# Designing an antibody Fv against a plasmid stabilization protein

The starting design is an antibody Fv, a heavy and a light variable domain, and it has no reliably modelled position on its target, a plasmid stabilization system protein from Alphaproteobacteria. All structures here, and every gain, loss or tie, are computed rather than measured.

Target: MNVNFTPQAIADLGEIHIRISQFDRNAADRVLSRIRQVIEIFESFPLLGREGGVEDTREFAISGLPYTIVYRILSPSDLDILTIVHQRKLYPPQED

Starting design: VH: QVQLVQSGAEVKKPGSSVKVSCKTSGGTVTDPDSNWVRQAPGQGPEWMGRVNLKYGETNYAQKFQGRITITADKSTSTAYMELSSLTSEDTAIYYCARTLKRGLNQRLRYWGQGTLVTVSS VL: QSVLTQPPSASGTPGQRVTISCSGSSSNFFFNSINWYQHLPGTAPKLLMSSDGNRASGVPARFSGSKSGTSASLAISGLRSEDEADYYCASRDPVLNEWVFGGGTKLTVL

Numbering is sequential along each chain, and antibody residues are labelled heavy or light. Each variant is compared with the baseline, the best design up to that point.

## The light chain's CDR-L1 and CDR-L3

Light Asn32→Ser changes a CDR-L1 residue with no assignable contacts, since the starting pose is uncertain. The predicted binding call is a large gain. The Fv settles into place, with the serine's backbone hydrogen bonding to target Arg36. Because the bond uses backbone, the small side chain may simply let the loop fit. This becomes the baseline.

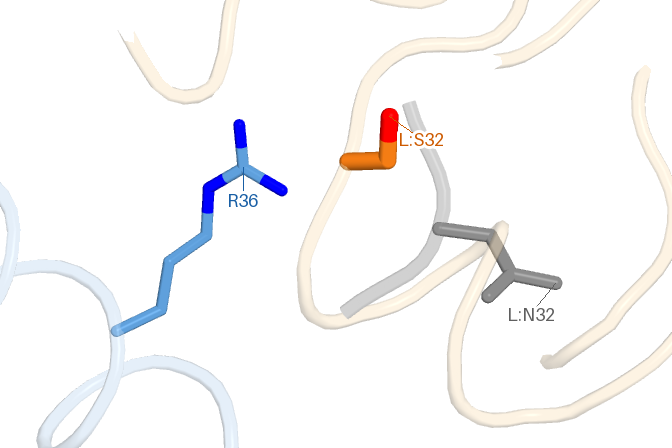
Light Asn32→Ser near target Arg36, with the old side chain gray, the new one orange and target residues blue. Only one of the repeated predictions is pictured each time, with dashes for its possible hydrogen bonds; a bond that most other predictions lack is treated as absent in the text.

Light Ser32→Tyr puts a ring on that Arg36-bonded position. There is reason to expect much weaker binding. Tyrosine reaches target Phe5, but the pose shifts, heavy Leu104 and light Arg92 leave target Val3, and heavy Arg102 loses its salt bridge to target Asp78. The ring probably needs more room than the site offers.

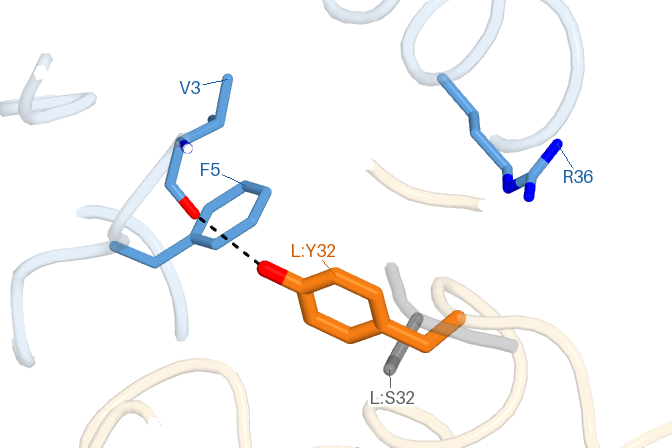
Light Ser32→Tyr with target Val3, Phe5 and Arg36.

Light Val95→Lys replaces a CDR-L3 residue resting against target Phe5, Pro7 and Ile10. The modelled complex is far less stable. No dependable pose remains, plausibly because a long, charged side chain suits this nonpolar patch poorly.

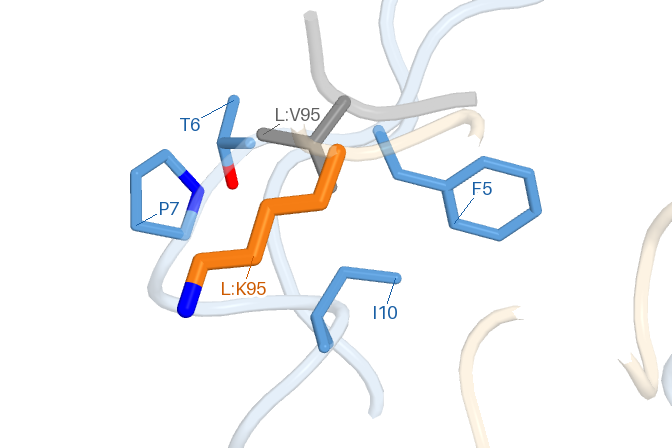
Light Val95→Lys with target Phe5, Thr6, Pro7 and Ile10.

Light Phe30→Leu alters a CDR-L1 residue that lies against target Asp29 and Leu32 and bonds to Arg36 through its backbone. Once it is introduced, the predicted interaction weakens sharply. Placement again becomes uncertain, suggesting that leucine, though hydrophobic, cannot replace the broad ring.

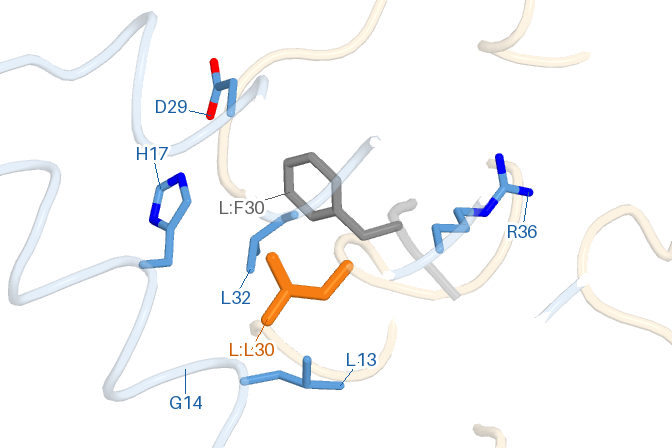
Light Phe30→Leu with target Leu13, His17, Asp29, Leu32 and Arg36.

Light Val95→Met returns to the valine on target Phe5, Pro7 and Ile10. In this model, it leaves the Fv much worse at binding. Methionine only grazes Ile10, and heavy Arg102 loses target Asn2 and Asp78. Taken with lysine, this suggests that the site needs a compact shape as well as nonpolar character.

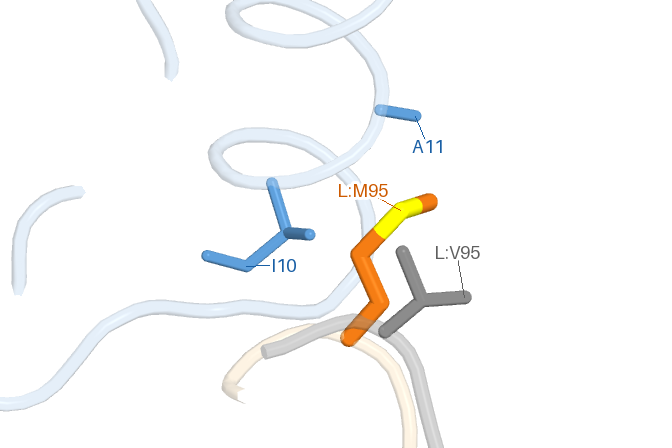
Light Val95→Met with target Ile10 and Ala11, the old binder overlaid on the new pose.

## CDR-H3 against the target helix

Heavy Leu104→Thr shortens a residue that touches target Val3, Phe5, Arg36 and Glu40 and makes a backbone hydrogen bond to Glu43. The computed call is a large loss. Threonine hydrogen bonds to Glu40 and touches Glu43, but no longer reaches Val3, Phe5 or Arg36. Heavy Lys101 gains a bond to target Asn2, while heavy Arg102 loses Asn2 and Asp78. Polar contacts apparently cannot replace leucine's span from strand to helix.

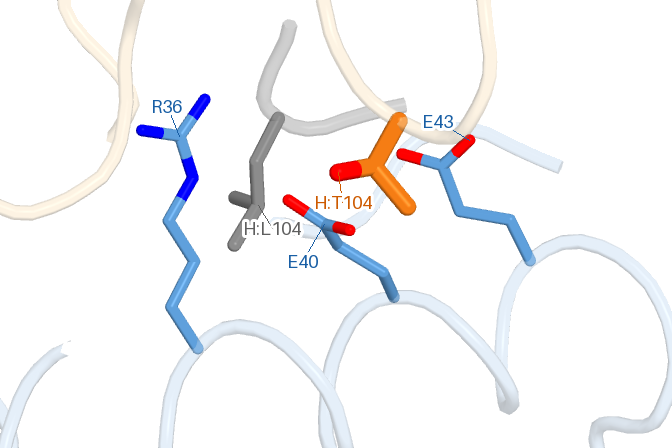
Heavy Leu104→Thr with target Arg36, Glu40 and Glu43, the old binder overlaid on the new pose.

## CDR-L3 along the target strands

Light Asn97→Lys lengthens a residue that only brushes target Asn2 and Asn4. Binding is expected to be much stronger. Lysine lies along Asn4 and forms a salt bridge with target Asp80, so reach and charge probably both help. Heavy Arg50 takes over the target Asp78 salt bridge from heavy Arg102, heavy Asp33 bonds to Asn2, and light Arg92 releases the target Val3 backbone. The baseline now carries light Ser32 and Lys97.

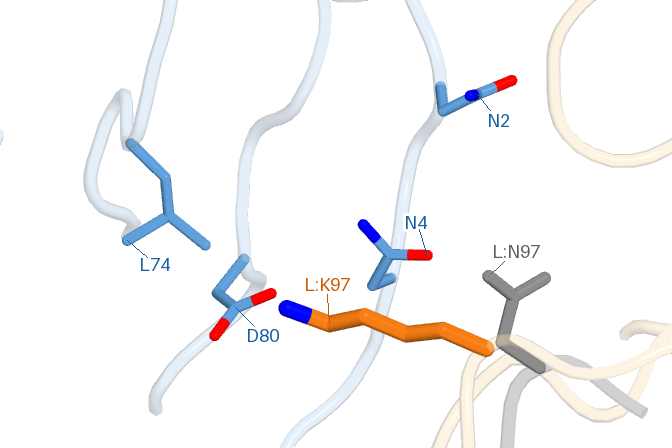
Light Asn97→Lys with target Asn2, Asn4, Leu74 and Asp80.

Light Lys97→His swaps that partner of target Asn4 and Asp80 for a shorter ring. The predicted complex is far less stable. Histidine touches and hydrogen bonds to Asn4, but the salt bridge goes, as does light Phe31's backbone bond to target Arg36. Heavy Leu104 gains contact with target Glu40. Like asparagine, mostly neutral histidine seems a poor match for Asp80.

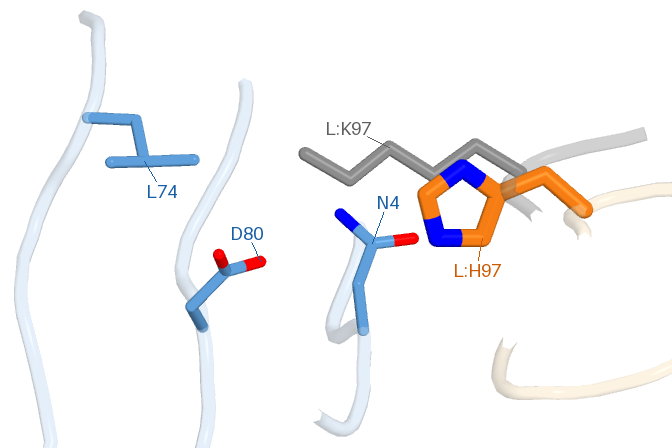
Light Lys97→His with target Asn4, Leu74 and Asp80.

Light Arg92→Ser trims a side chain that hydrogen bonds to target Asn4. With it, the modelled interaction weakens greatly. The Fv no longer has a well-defined position, so arginine may support the interface beyond that bond.

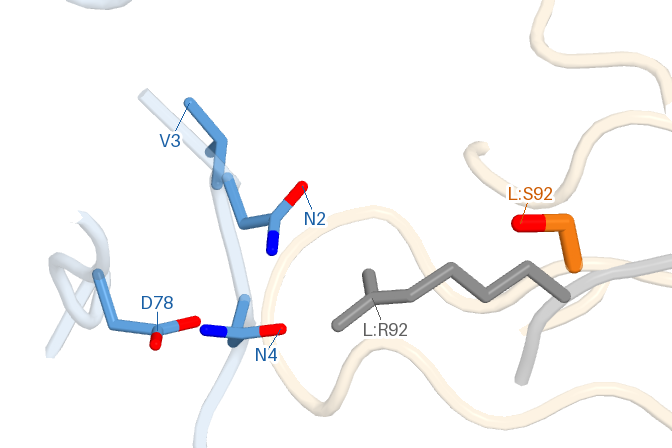
Light Arg92→Ser with target Asn2, Val3, Asn4 and Asp78, the variant overlaid on the earlier pose.

## CDR-H2 and the target loop around Pro76

Heavy Tyr55→Met removes a ring resting on target Pro76 and Ser77. In this model, the Fv binds less well. Methionine finds no lasting contact, and heavy Asp33, Arg50 and Glu57 lose their links to target Asn2, Asp78 and Ser75, respectively. Aromatic rings sit well against proline, and this one may steady its neighbours.

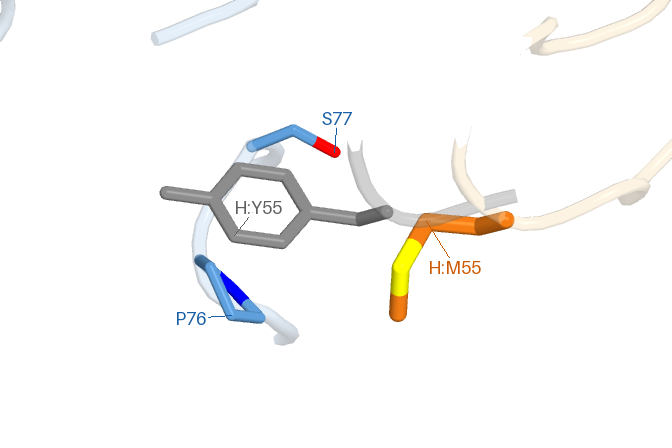
Heavy Tyr55→Met with target Pro76 and Ser77.

Heavy Glu57→Ala removes a carboxylate that hydrogen bonds to target Ser75 and Ser77 but lies near the like-charged Asp78. The predicted call is a loss. Alanine makes no consistent contact, and a backbone bond to target Arg36 passes from light Phe31 to heavy Leu104. The serine bonds seem worth more than the repulsion costs.

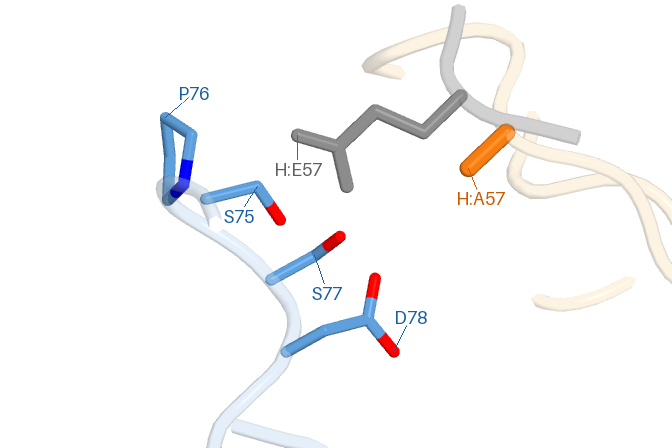
Heavy Glu57→Ala with target Ser75, Pro76, Ser77 and Asp78.

Heavy Tyr55→Ser puts a small polar residue where the ring meets target Pro76 and Ser77. We can expect much weaker binding. Serine stays out of contact, and the same heavy-chain links disappear as with methionine. Light Phe30, Phe31 and Ser32 pick up target Asp29, Ile39 and Arg36, respectively, apparently without compensating. A hydroxyl alone seems no substitute for the ring.

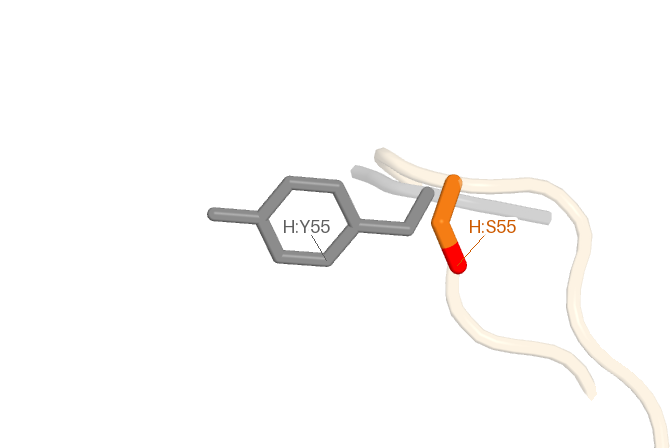
Heavy Tyr55→Ser, the old binder overlaid on the new pose, with no target residue close enough to draw.

## The middle of CDR-H3

Heavy Arg102→Val replaces an arginine that now only skims target Met1 and Glu43. The computed complex is more stable. Valine itself holds no persistent contact, but heavy Lys101 bonds to target Asn2, and heavy Leu104 gains Ile39 and Glu40 while giving up Phe5 and its backbone bond to Glu43. The benefit is probably indirect, through reseating of the loop. Heavy Val102 joins the baseline.

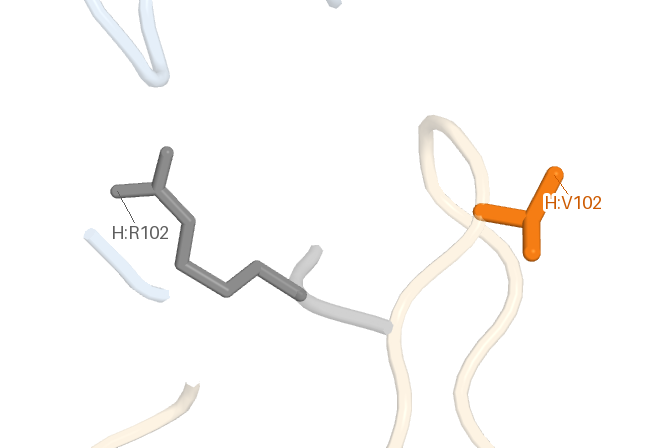
Heavy Arg102→Val, the old binder overlaid on the new pose, with no target residue close enough to draw.

Heavy Gly103→Asn adds a side chain where glycine faintly contacts target Glu40 and Glu43. The predicted interaction persists essentially unaltered. Asparagine leans on Glu40 and bonds through its backbone to target Arg36, and heavy Leu104 regains its bond to Glu43. The contacts don't explain why this brings no gain, and the baseline keeps glycine.

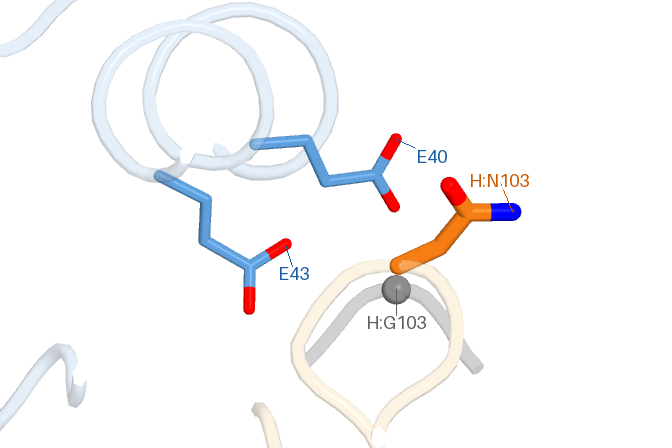
Heavy Gly103→Asn with target Glu40 and Glu43.

Heavy Leu104→Lys puts a charge on the residue touching target Val3, Arg36, Ile39, Glu40 and Glu43. In this model, binding is much worse. Lysine forms a salt bridge with Glu40 but abandons the rest, and heavy Asn105 and light Phe31 lose their bonds to Arg36. As with threonine, a polar link seems a poor trade for broad nonpolar packing.

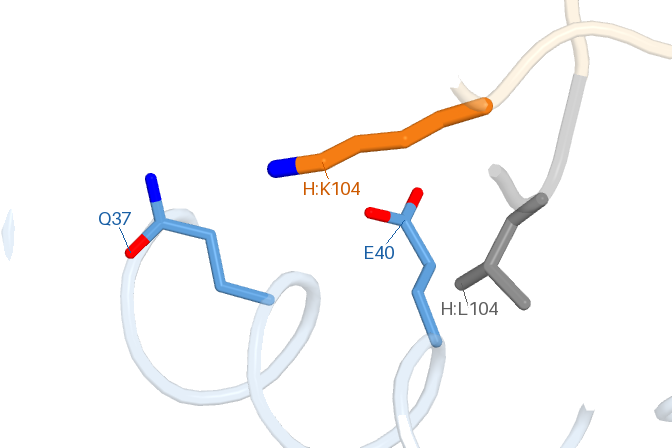
Heavy Leu104→Lys with target Gln37 and Glu40, the old binder overlaid on the new pose.

## CDR-L3 beside target Asn2 and Asn4

Light Arg92→Gln neutralizes a residue that lies against target Asn2 and hydrogen bonds to Asn4. The computed call is a large loss. Glutamine keeps neither contact, and the pose moves. Heavy Lys101, light Phe30 and light Pro94 find target Glu43, His17 and Ile10, respectively, but heavy Asp33, Arg50 and Tyr55 lose their partners. Arginine may hold both chains in register.

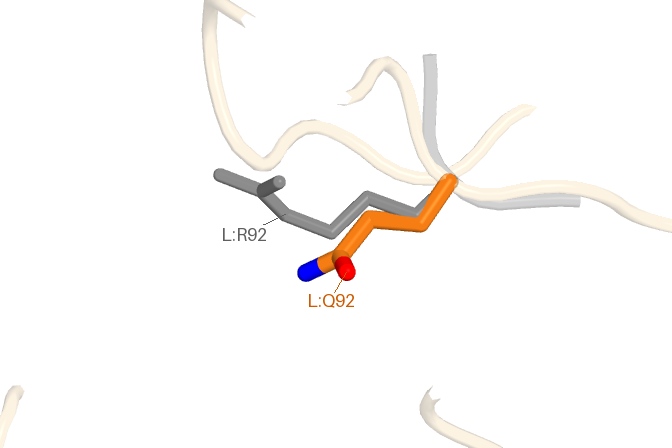
Light Arg92→Gln, the old binder overlaid on the new pose, with no target residue close enough to draw.

Light Arg92→Lys keeps the positive charge beside target Asn2 and Asn4. Binding is expected to be far weaker. Lysine makes no sustained contact, and heavy Gln106, light Phe30 and light Phe31 lose their links to target Asn2, Leu13 and Arg36, respectively. Together with serine and glutamine, this points to a need for arginine's flat, hydrogen-bonding guanidinium group rather than charge alone.

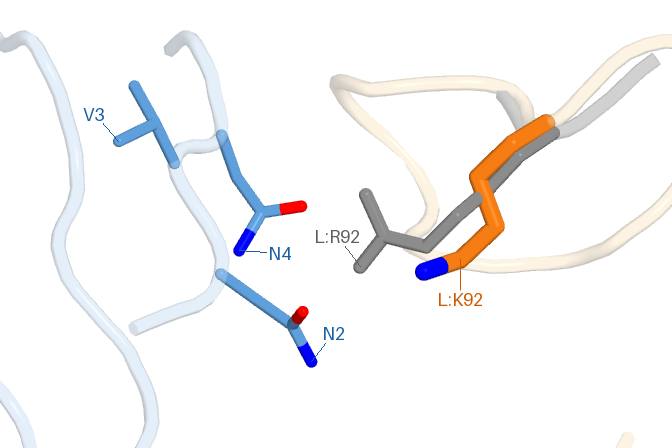
Light Arg92→Lys with target Asn2, Val3 and Asn4.

## What this target wants

The best design combines light Asn32→Ser, light Asn97→Lys and heavy Arg102→Val. It is predicted to bind far better than the start, with a confidently modelled interface.

Final design: VH: QVQLVQSGAEVKKPGSSVKVSCKTSGGTVTDPDSNWVRQAPGQGPEWMGRVNLKYGETNYAQKFQGRITITADKSTSTAYMELSSLTSEDTAIYYCARTLKVGLNQRLRYWGQGTLVTVSS VL: QSVLTQPPSASGTPGQRVTISCSGSSSNFFFSSINWYQHLPGTAPKLLMSSDGNRASGVPARFSGSKSGTSASLAISGLRSEDEADYYCASRDPVLKEWVFGGGTKLTVL

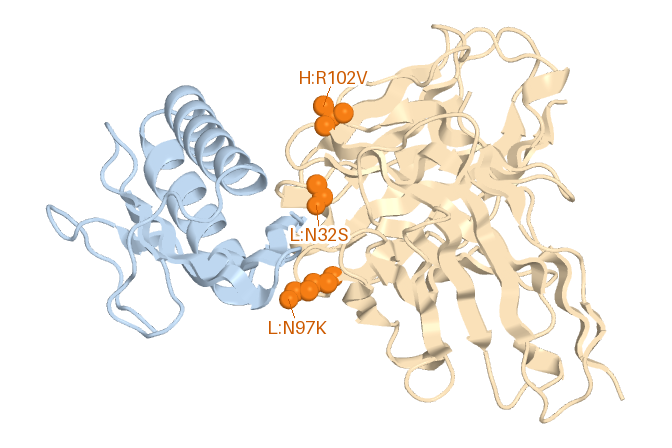
The final complex, with the target pale blue, the binder pale orange and side chains that differ from the start as orange spheres.

Along the target's N-terminus and strands, the predictions favor specific polar partners: light Arg92 for Asn2 and Asn4, and light Lys97 for Asp80. Heavy Asp33, Lys101 and Gln106 also bond to Asn2, and heavy Arg50 pairs with Asp78, though none of these was varied. The adjoining target loop favors the ring of heavy Tyr55 on Pro76, and heavy Glu57 for Ser75 and Ser77.

On the helices, the predictions favor well-fitted hydrophobes: light Phe30 against target Leu13 and Leu32, compact light Val95 at Pro7, and heavy Leu104 between Val3 and the Arg36–Glu43 stretch. Light Phe31 and Pro94, both untested, cover target Phe5. Serine at light 32 and valine at heavy 102 seem to help indirectly, as neither holds a contact in the final model.

The predictions argue against bulk at light 32, long side chains at light 95, and polar residues at heavy 104, even when they bond to target Glu40. They also disfavor losing the rings at light 30 and heavy 55, or replacing light Arg92, even with lysine.